Side-chain substitutions in a minibinder against a Bacillota helix-turn-helix protein

The target was a helix-turn-helix protein from Bacillota, or possibly one domain of it: MRKYCGIIYKKARIDANLTQEQASELLPIPKRTLSAYENGVLLPSGELVCRMIEVYNAKWLWYMHLKNNDPVGKKYLPDINLGRLSANVLRLQKEMADVYKANNSLIEVACDDEISKNEEKKWNIALKEIKELMSACISLMISN

The starting binder was a helical minibinder of 93 residues: SEKEMRKELAKNYTIKQSKIAIKDSYEDIEFGKDHHKEELAALNKRLKRVKGDKKLEKETKQMIKEAEEEHKEFQANTKEFIKLLKKDLKKKQ

The predicted pose of the binder on its target:
């Protein structure tokens, strides 16, 4: 059964211009095991993912590993965009402004330390903007 | 989706990266066949072991069905990726 997203590991390896055989020697792990990870049959340990990041120089891989293959990451981590550096900087500026516009809802909750029924929609909008800012931050951090 | 990611990868790969990806994708087809054979053998053994337990028999038969469907999908997706890679490689050469 293919339970995991293995293409992220394959992408990282191919971006590094390595064949499966070359990578299996550098990690090191058996080639069949690397194939199982890249085809979503097995999940690499966190320690092995850290090694893949080093060998492949794949700064983005830790986030995509957690986002795609960890149940907690799938549920709670924001989607990200691995675009160009300039686009990521501009997106960060936009998302900072959007959180600032939503700031009134945060202040209202801080004033009475509770979320009333009629505040829930505004609060959820503010949290959504915070999640989008988090996405922009992460996208910038793991670009390059 | 993985389908969209495959299209983007094939489009953006260098000539060298495309050649690596094609070679590895052919190997992935063979890996998938070997894995499927091992998985079915284990599930058929489980089916024999749980004979007489109607709940576990039903669960194991469902696992076999899902394994066969996933194998077919994996083979089809991998073959489509090879086609995309070859198409985009031809454009780059």
């Amino acid at each position: 059964m293919r339970k995991y997203c293995g293409i992220i590991y394959k992408k990282a390896r191919i971006d590094a211009n390595l064949t499966q055989e070359q990578a299996s020697e550098l990690l090191p792990i058996p080639k069949r095991t690397l194939s199982a990870y890249e085809n979503g049959v097995l999940l690499p340990s966190g320690e092995l993912v850290c090694r893949m990041i080093e060998v492949y120089n794949a700064k983005w891989l830790w986030y995509m590993h957690l986002k795609n293959n960890d149940p907690v990451g799938k549920k709670y981590l924001p989607d990200i965009n691995l675009g160009r550096l300039s686009a990521n900087v501009l997106r960060l500026q936009k998302e900072m402004a959007d959180v600032y516009k939503a700031n009134n809802s945060l202040i209202e909750v801080a004033c009475d330390d509770e979320i009333s029924k009629n505040e829930e929609k505004k609060w959820n909008i503010a949290l959504k903007e915070i999640k989008e800012l988090m996405s922009a931050c992460i996208s910038l951090m793991i670009s390059n | 989706s993985e389908k969209e990611m495959r299209k983007e990868l094939a489009k953006n790969y260098t000539i060298k990266q495309s050649k690596i990806a094609i070679k590895d994708s052919y190997e992935d087809i063979e890996f998938g066949k070997d894995h499927h054979k091992e998985e079915l053998a284990a599930l058929n053994k489980r089916l024999k072991r749980v004979k007489g337990d109607k709940k576990l028999e039903k669960e194991t038969k469902q696992m076999i069905k899902e394994a066969e469907e996933e194998h077919k999908e994996f083979q089809a997706n991998t073959k489509e990726f090879i086609k995309l890679l070859k198409k985009d490689l031809k454009k780059k050469q």

The site combined hydrophobic patches, around target Ile7, Ile14 and Val41, with the positive charges of target Lys10, Arg13, Lys31 and Arg32. The binder laid its second helix across this surface, flanked by its first and third. All structures and outcomes came from computer prediction, and none was measured at the bench. Each trial began from the current lead, the best design up to that point, and residues belong to the binder unless assigned to the target.

Trial 1 changed Ala21 to Gln, Asp24 to Lys and Glu39 to Arg. It ranked far lower, with no reliable pose. Ala21 had only grazed target Ile14, but Asp24 had formed a salt bridge with target Arg13, and Glu39 had hydrogen-bonded to the backbone of target Met1. Two charge reversals facing a basic surface probably caused repulsion.

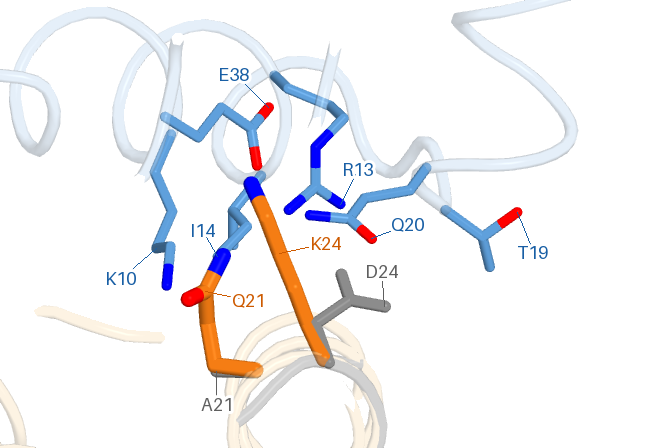
Asp24 to Lys and Ala21 to Gln, overlaid on the earlier pose near target Arg13 and Ile14, with old side chains gray, new ones orange and target residues blue. The close-ups each come from a single predicted structure, whose polar contacts are dashed; only those that persist from model to model count as bonds in the text.

Trial 2 combined Gln17 to Trp, Ile20 to Leu and Glu38 to Asp. By the model, this variant was far less likely to bind, and its placement was uncertain. In the lead, Gln17 hydrogen-bonded to target Asn17 and the target Ile14 backbone, Ile20 rested on target residues 17 to 19, and Glu38 paired with target Arg32. Greater bulk, altered branching or shorter reach could each have spoiled that fit.

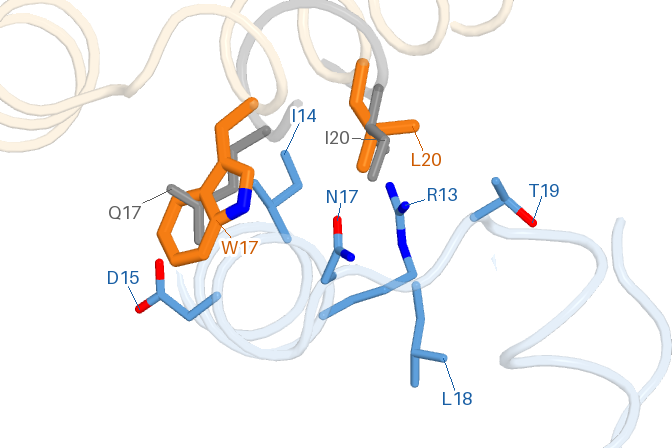
Ile20 to Leu and Gln17 to Trp, beside target Ile14, Asn17 and Thr19.

Trial 3 took Met5 to Phe, Gln17 to Tyr and Glu70 to Tyr, and underperformed badly in silico. Met5 had lain against target Ile7 and Glu70 against target Met1. No dependable pose emerged, as with the previous aromatic at position 17, hinting that a large ring fitted poorly there.

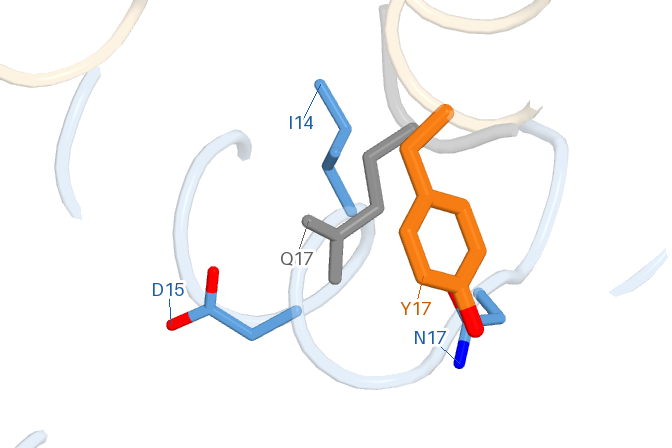
Gln17 to Tyr, overlaid on the earlier pose near target Ile14, Asp15 and Asn17.

In trial 4, Lys16 to Ser, Asp28 to Pro and Glu70 to Leu had a strongly negative predicted effect, leaving no trustworthy pose. Lys16 had been peripheral, whereas Asp28 had paired with target Lys10 and hydrogen-bonded to target Asn39. A proline side chain offers neither interaction, and it may also have distorted the second helix.

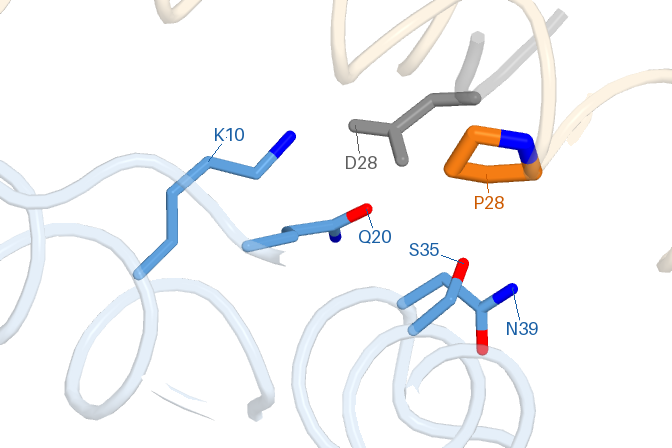
Asp28 to Pro, near target Lys10 and Asn39.

Trial 5, Glu70 to Asp with His71 to Phe, ranked about level with the current lead. Position 70 traded packing against target Met1 for hydrogen bonds to target Arg2, while neither residue at 71 engaged the target steadily. The pair was not kept.

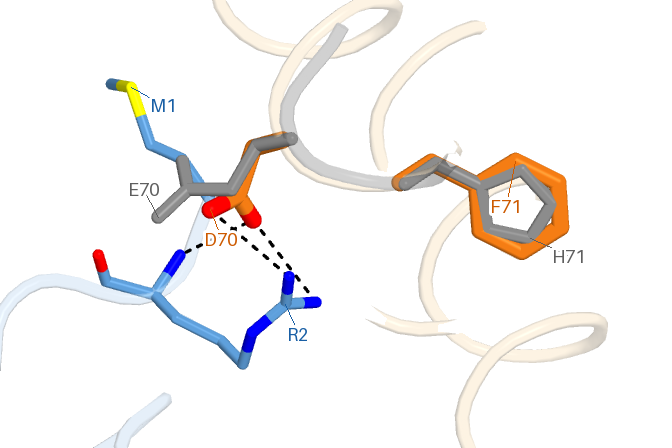
Glu70 to Asp and His71 to Phe, with target Met1 and Arg2.

Trial 6 changed Asp24 to Leu, Glu70 to His and Phe74 to Leu, and the modelled interface deteriorated. The pose shifted, with Leu24 lying against target Ile14 and residues 17 to 19 of the target, and the salt bridge to target Arg13 gone. Tyr13 and Gln17 both lost target Ile14, His70 only brushed target Val41, and position 74 kept target Asn39 but lost target Arg2. A few new contacts elsewhere apparently did not compensate.

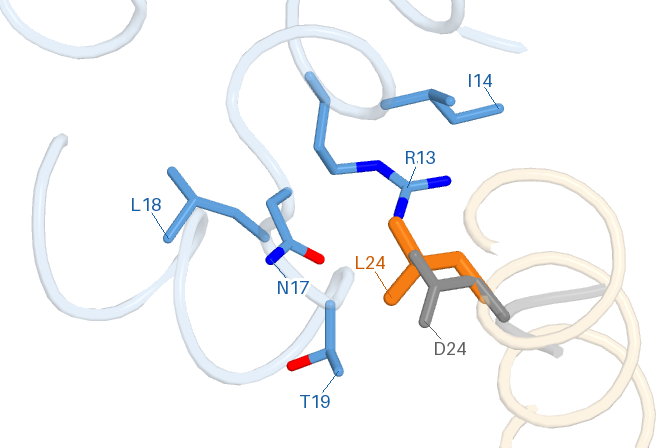
Asp24 to Leu near target Arg13, Ile14 and Thr19, with the old binder overlaid on the new pose.

Trial 7 paired Gln17 to Ser with Asp24 to Ser. The predicted effect was roughly neutral, so the lead stood. Ser17 kept a hydrogen bond to target Asn17 while releasing target Ile14, and Ser24 hydrogen-bonded to target Arg13. A small polar group seemed able to stand in for the salt bridge.

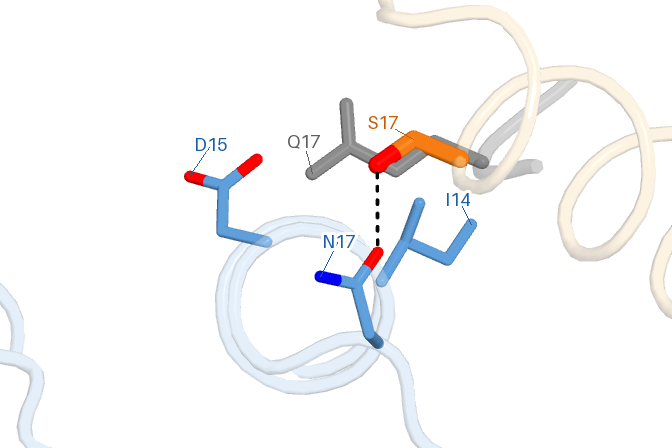
Gln17 to Ser, beside target Ile14, Asp15 and Asn17.

With Ile20 to Ser, Phe31 to Tyr and Glu70 to Gln, trial 8 ranked lower. Ser20 made no lasting contact, and Tyr31 retained target Arg32, Ser35, Ala36 and Asn39 but lost target Val41. Gln70 added a hydrogen bond to the target Arg2 backbone. Reduced hydrophobic packing at two positions was a plausible cause.

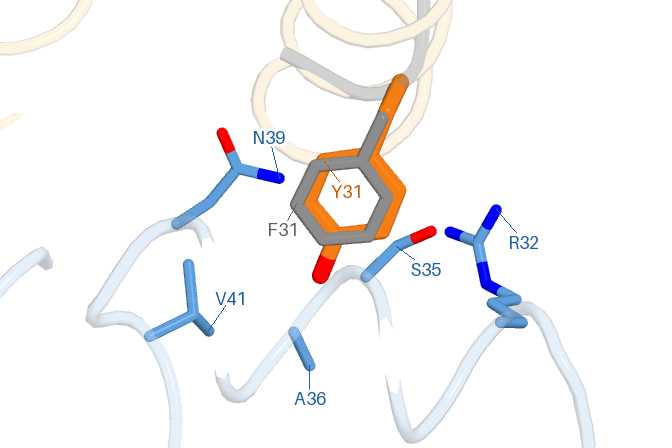
Phe31 to Tyr, among target Arg32, Ser35, Ala36, Asn39 and Val41.

With Tyr13 to Leu and Phe74 to His, trial 9 outperformed the current lead in silico. Leu13, in the loop after the first helix, preserved the packing against target Ile14. His74, in the third helix, stayed against target Arg2 and hydrogen-bonded to target Asn39, which a phenyl ring could only touch. Asp28 also gained a hydrogen bond to target Gln20. The added polar contacts may have helped, though neither substitution was tested alone. Both were carried forward.

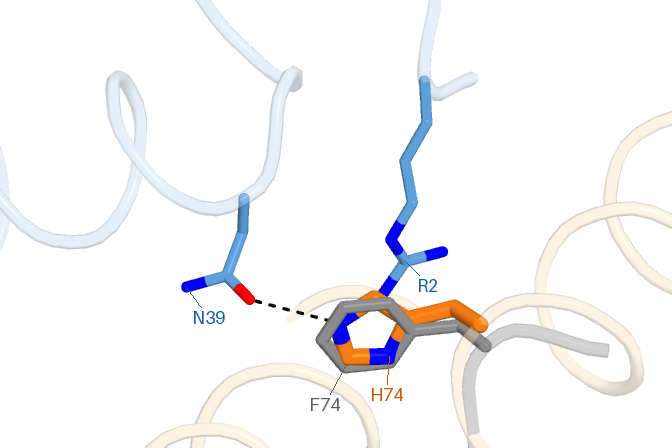
Phe74 to His, beside target Arg2 and Asn39.

Trial 10 introduced Phe31 to Trp, His35 to Glu and Ala76 to Lys. The ranking hardly moved, and none was kept. Trp31 covered the same patch as phenylalanine and hydrogen-bonded to the target Arg32 backbone. Glu35 exchanged packing on target Val41 for a salt bridge with that arginine, and position 76 stayed out of contact. Packing lost by Asp28 and Glu39 may have offset the gains.

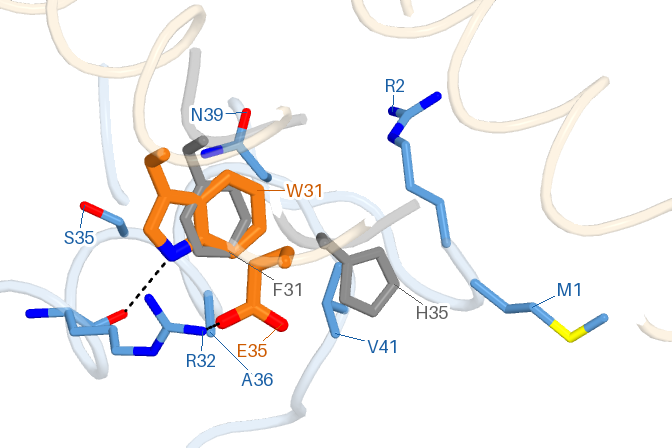
Phe31 to Trp and His35 to Glu, near target Arg32, Asn39 and Val41.

Trial 11 changed Glu2 to Ala, Leu9 to Met and Glu70 to Trp, and the modelled interface improved. Ala2 gave up contact with target Cys5, but the longer, flexible Met9 reached target Ile7 as well as target Lys11, while Met5 spread onto target Ile8 and Lys11. Position 70 moved from target Met1 and Arg2 to target Lys3 and Val41, and Glu39 gained a salt bridge to target Lys3. Broader nonpolar packing on both flanks probably outweighed some lost hydrogen bonds. All three substitutions entered the lead.

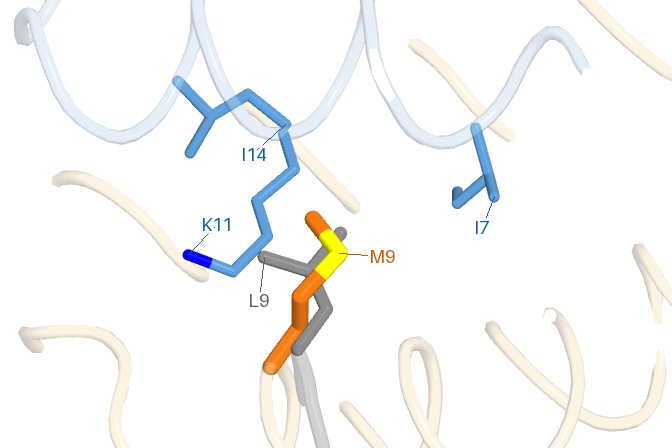
Leu9 to Met, near target Ile7, Lys11 and Ile14.

Trial 12, Lys16 to Glu with His36 to Leu, performed much like the current lead in silico and was set aside. Neither position held a steady target contact before or after, which may explain why even a charge reversal was tolerated.

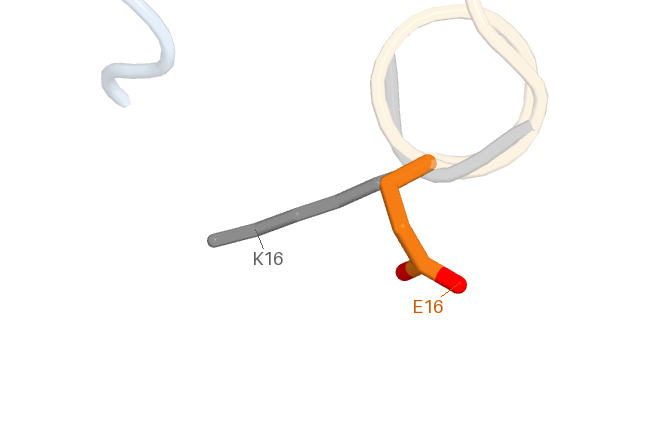
Lys16 to Glu, with no target residue close enough to draw.

Trial 13 took His35 to Leu and His74 to Tyr, and ranked far lower. Leu35 still touched target Val41, and Tyr74 still hydrogen-bonded to target Asn39. Glu39 lost its salt bridge to target Lys3 and Asp28 its packing against target Asn39, but the contacts did not readily explain so large a fall.

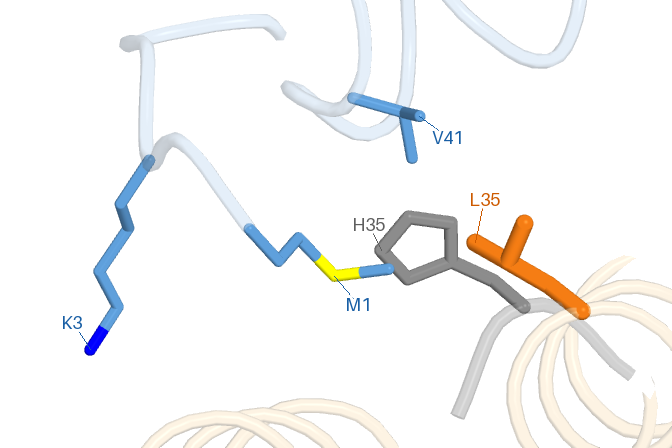
His35 to Leu, near target Met1, Lys3 and Val41.

In trial 14, Met9 to Glu and Leu13 to Val made the design far less likely to bind, by the model. Glu9 left target Ile7 and Lys11, the shorter Val13 lost target Ile14, and Met5 lost its packing too. Despite the nearby target lysine, this patch appeared to favor long nonpolar side chains over an acid.

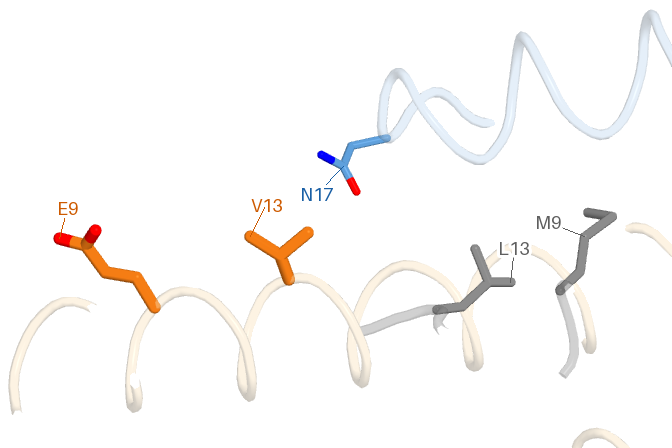
Met9 to Glu and Leu13 to Val near target Asn17, with the old binder overlaid on the new pose.

Trial 15 paired Asp28 to Ser with Phe31 to Ser, and the modelled interface deteriorated sharply. Both serines hydrogen-bonded to target Asn39, but His74 no longer did. The salt bridge to target Lys10 disappeared, along with the ring's packing across target Ser35, Ala36, Asn39 and Val41. Here, small polar groups seemed a poor replacement for charge and aromatic surface together.

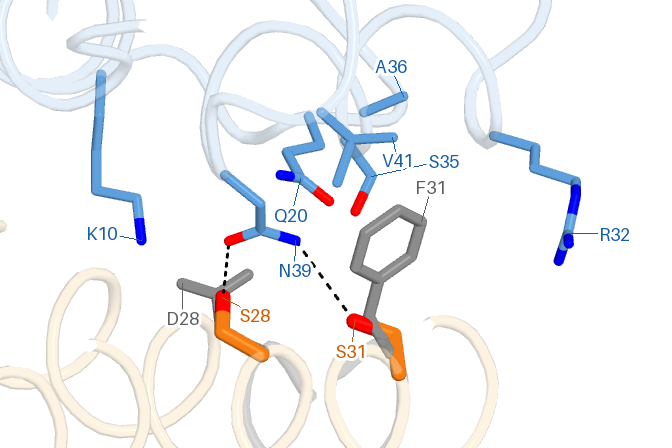
Phe31 to Ser and Asp28 to Ser, near target Lys10, Ala36, Asn39 and Val41.

Trial 16 combined Met5 to Ala, Gln17 to Asn and Glu39 to Ile, with a strongly negative predicted effect. Ala5 fell short of target Ile7, Ile8 and Lys11. Ile39 scarcely reached target Met1 and could not pair with target Lys3, which Glu73 took up instead. Asn17 kept most of glutamine's contacts, missing only the target Asp15 backbone, so the other two substitutions were the likelier causes.

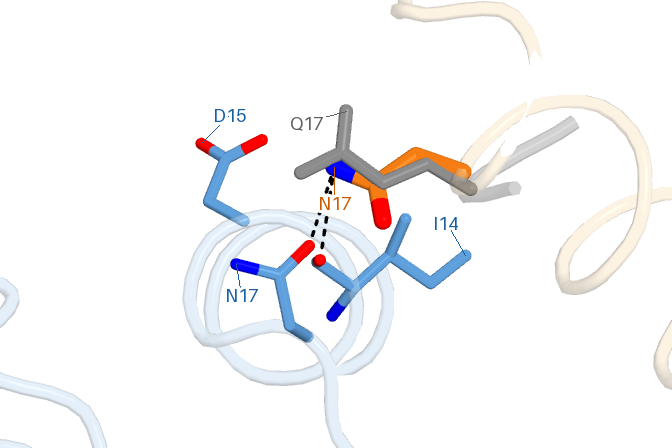
Gln17 to Asn, beside target Ile14, Asp15 and Asn17.

The best design overall came from trial 11 and carried Glu2 to Ala, Leu9 to Met, Tyr13 to Leu, Glu70 to Trp and Phe74 to His. It ranked far higher than the start, with a confidently predicted interface: SAKEMRKEMAKNLTIKQSKIAIKDSYEDIEFGKDHHKEELAALNKRLKRVKGDKKLEKETKQMIKEAEEWHKEHQANTKEFIKLLKKDLKKKQ

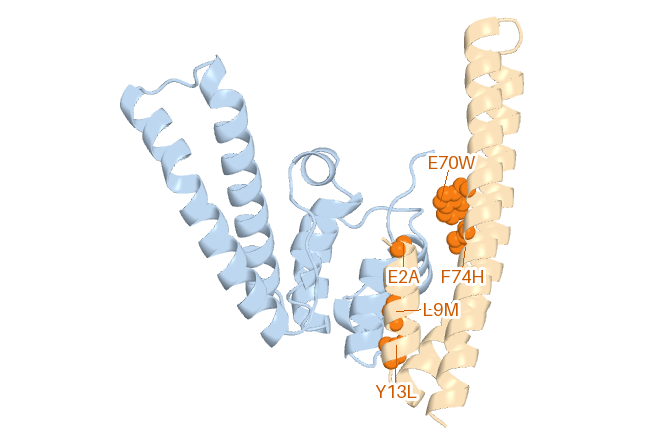
The final complex, with the target pale blue, the binder pale orange and the substituted side chains as orange spheres.

Against this target, the predictions favored an acid-rich central helix with nonpolar packing on either side. Asp24, Glu27, Asp28, Glu38 and Glu39 met target Arg13, Lys31, Lys10, Arg32 and Lys3 respectively. Along that helix, the model preferred a modestly sized polar residue at 17, isoleucine at 20, and phenylalanine or tryptophan at 31. On one flank, Met5, Met9 and Leu13 covered target Ile7, Ile8, Lys11 and Ile14. On the other, His35 and Trp70 lay against target Val41, and His74 hydrogen-bonded to target Asn39.

Because substitutions always came in groups, the cautions remain inferences. The predictions disfavored positive charge at 24 and 39, large rings at 17, leucine at 24, proline within the central helix, serines at both 28 and 31, Leu35 together with Tyr74, and short or charged replacements for the methionines of the first helix.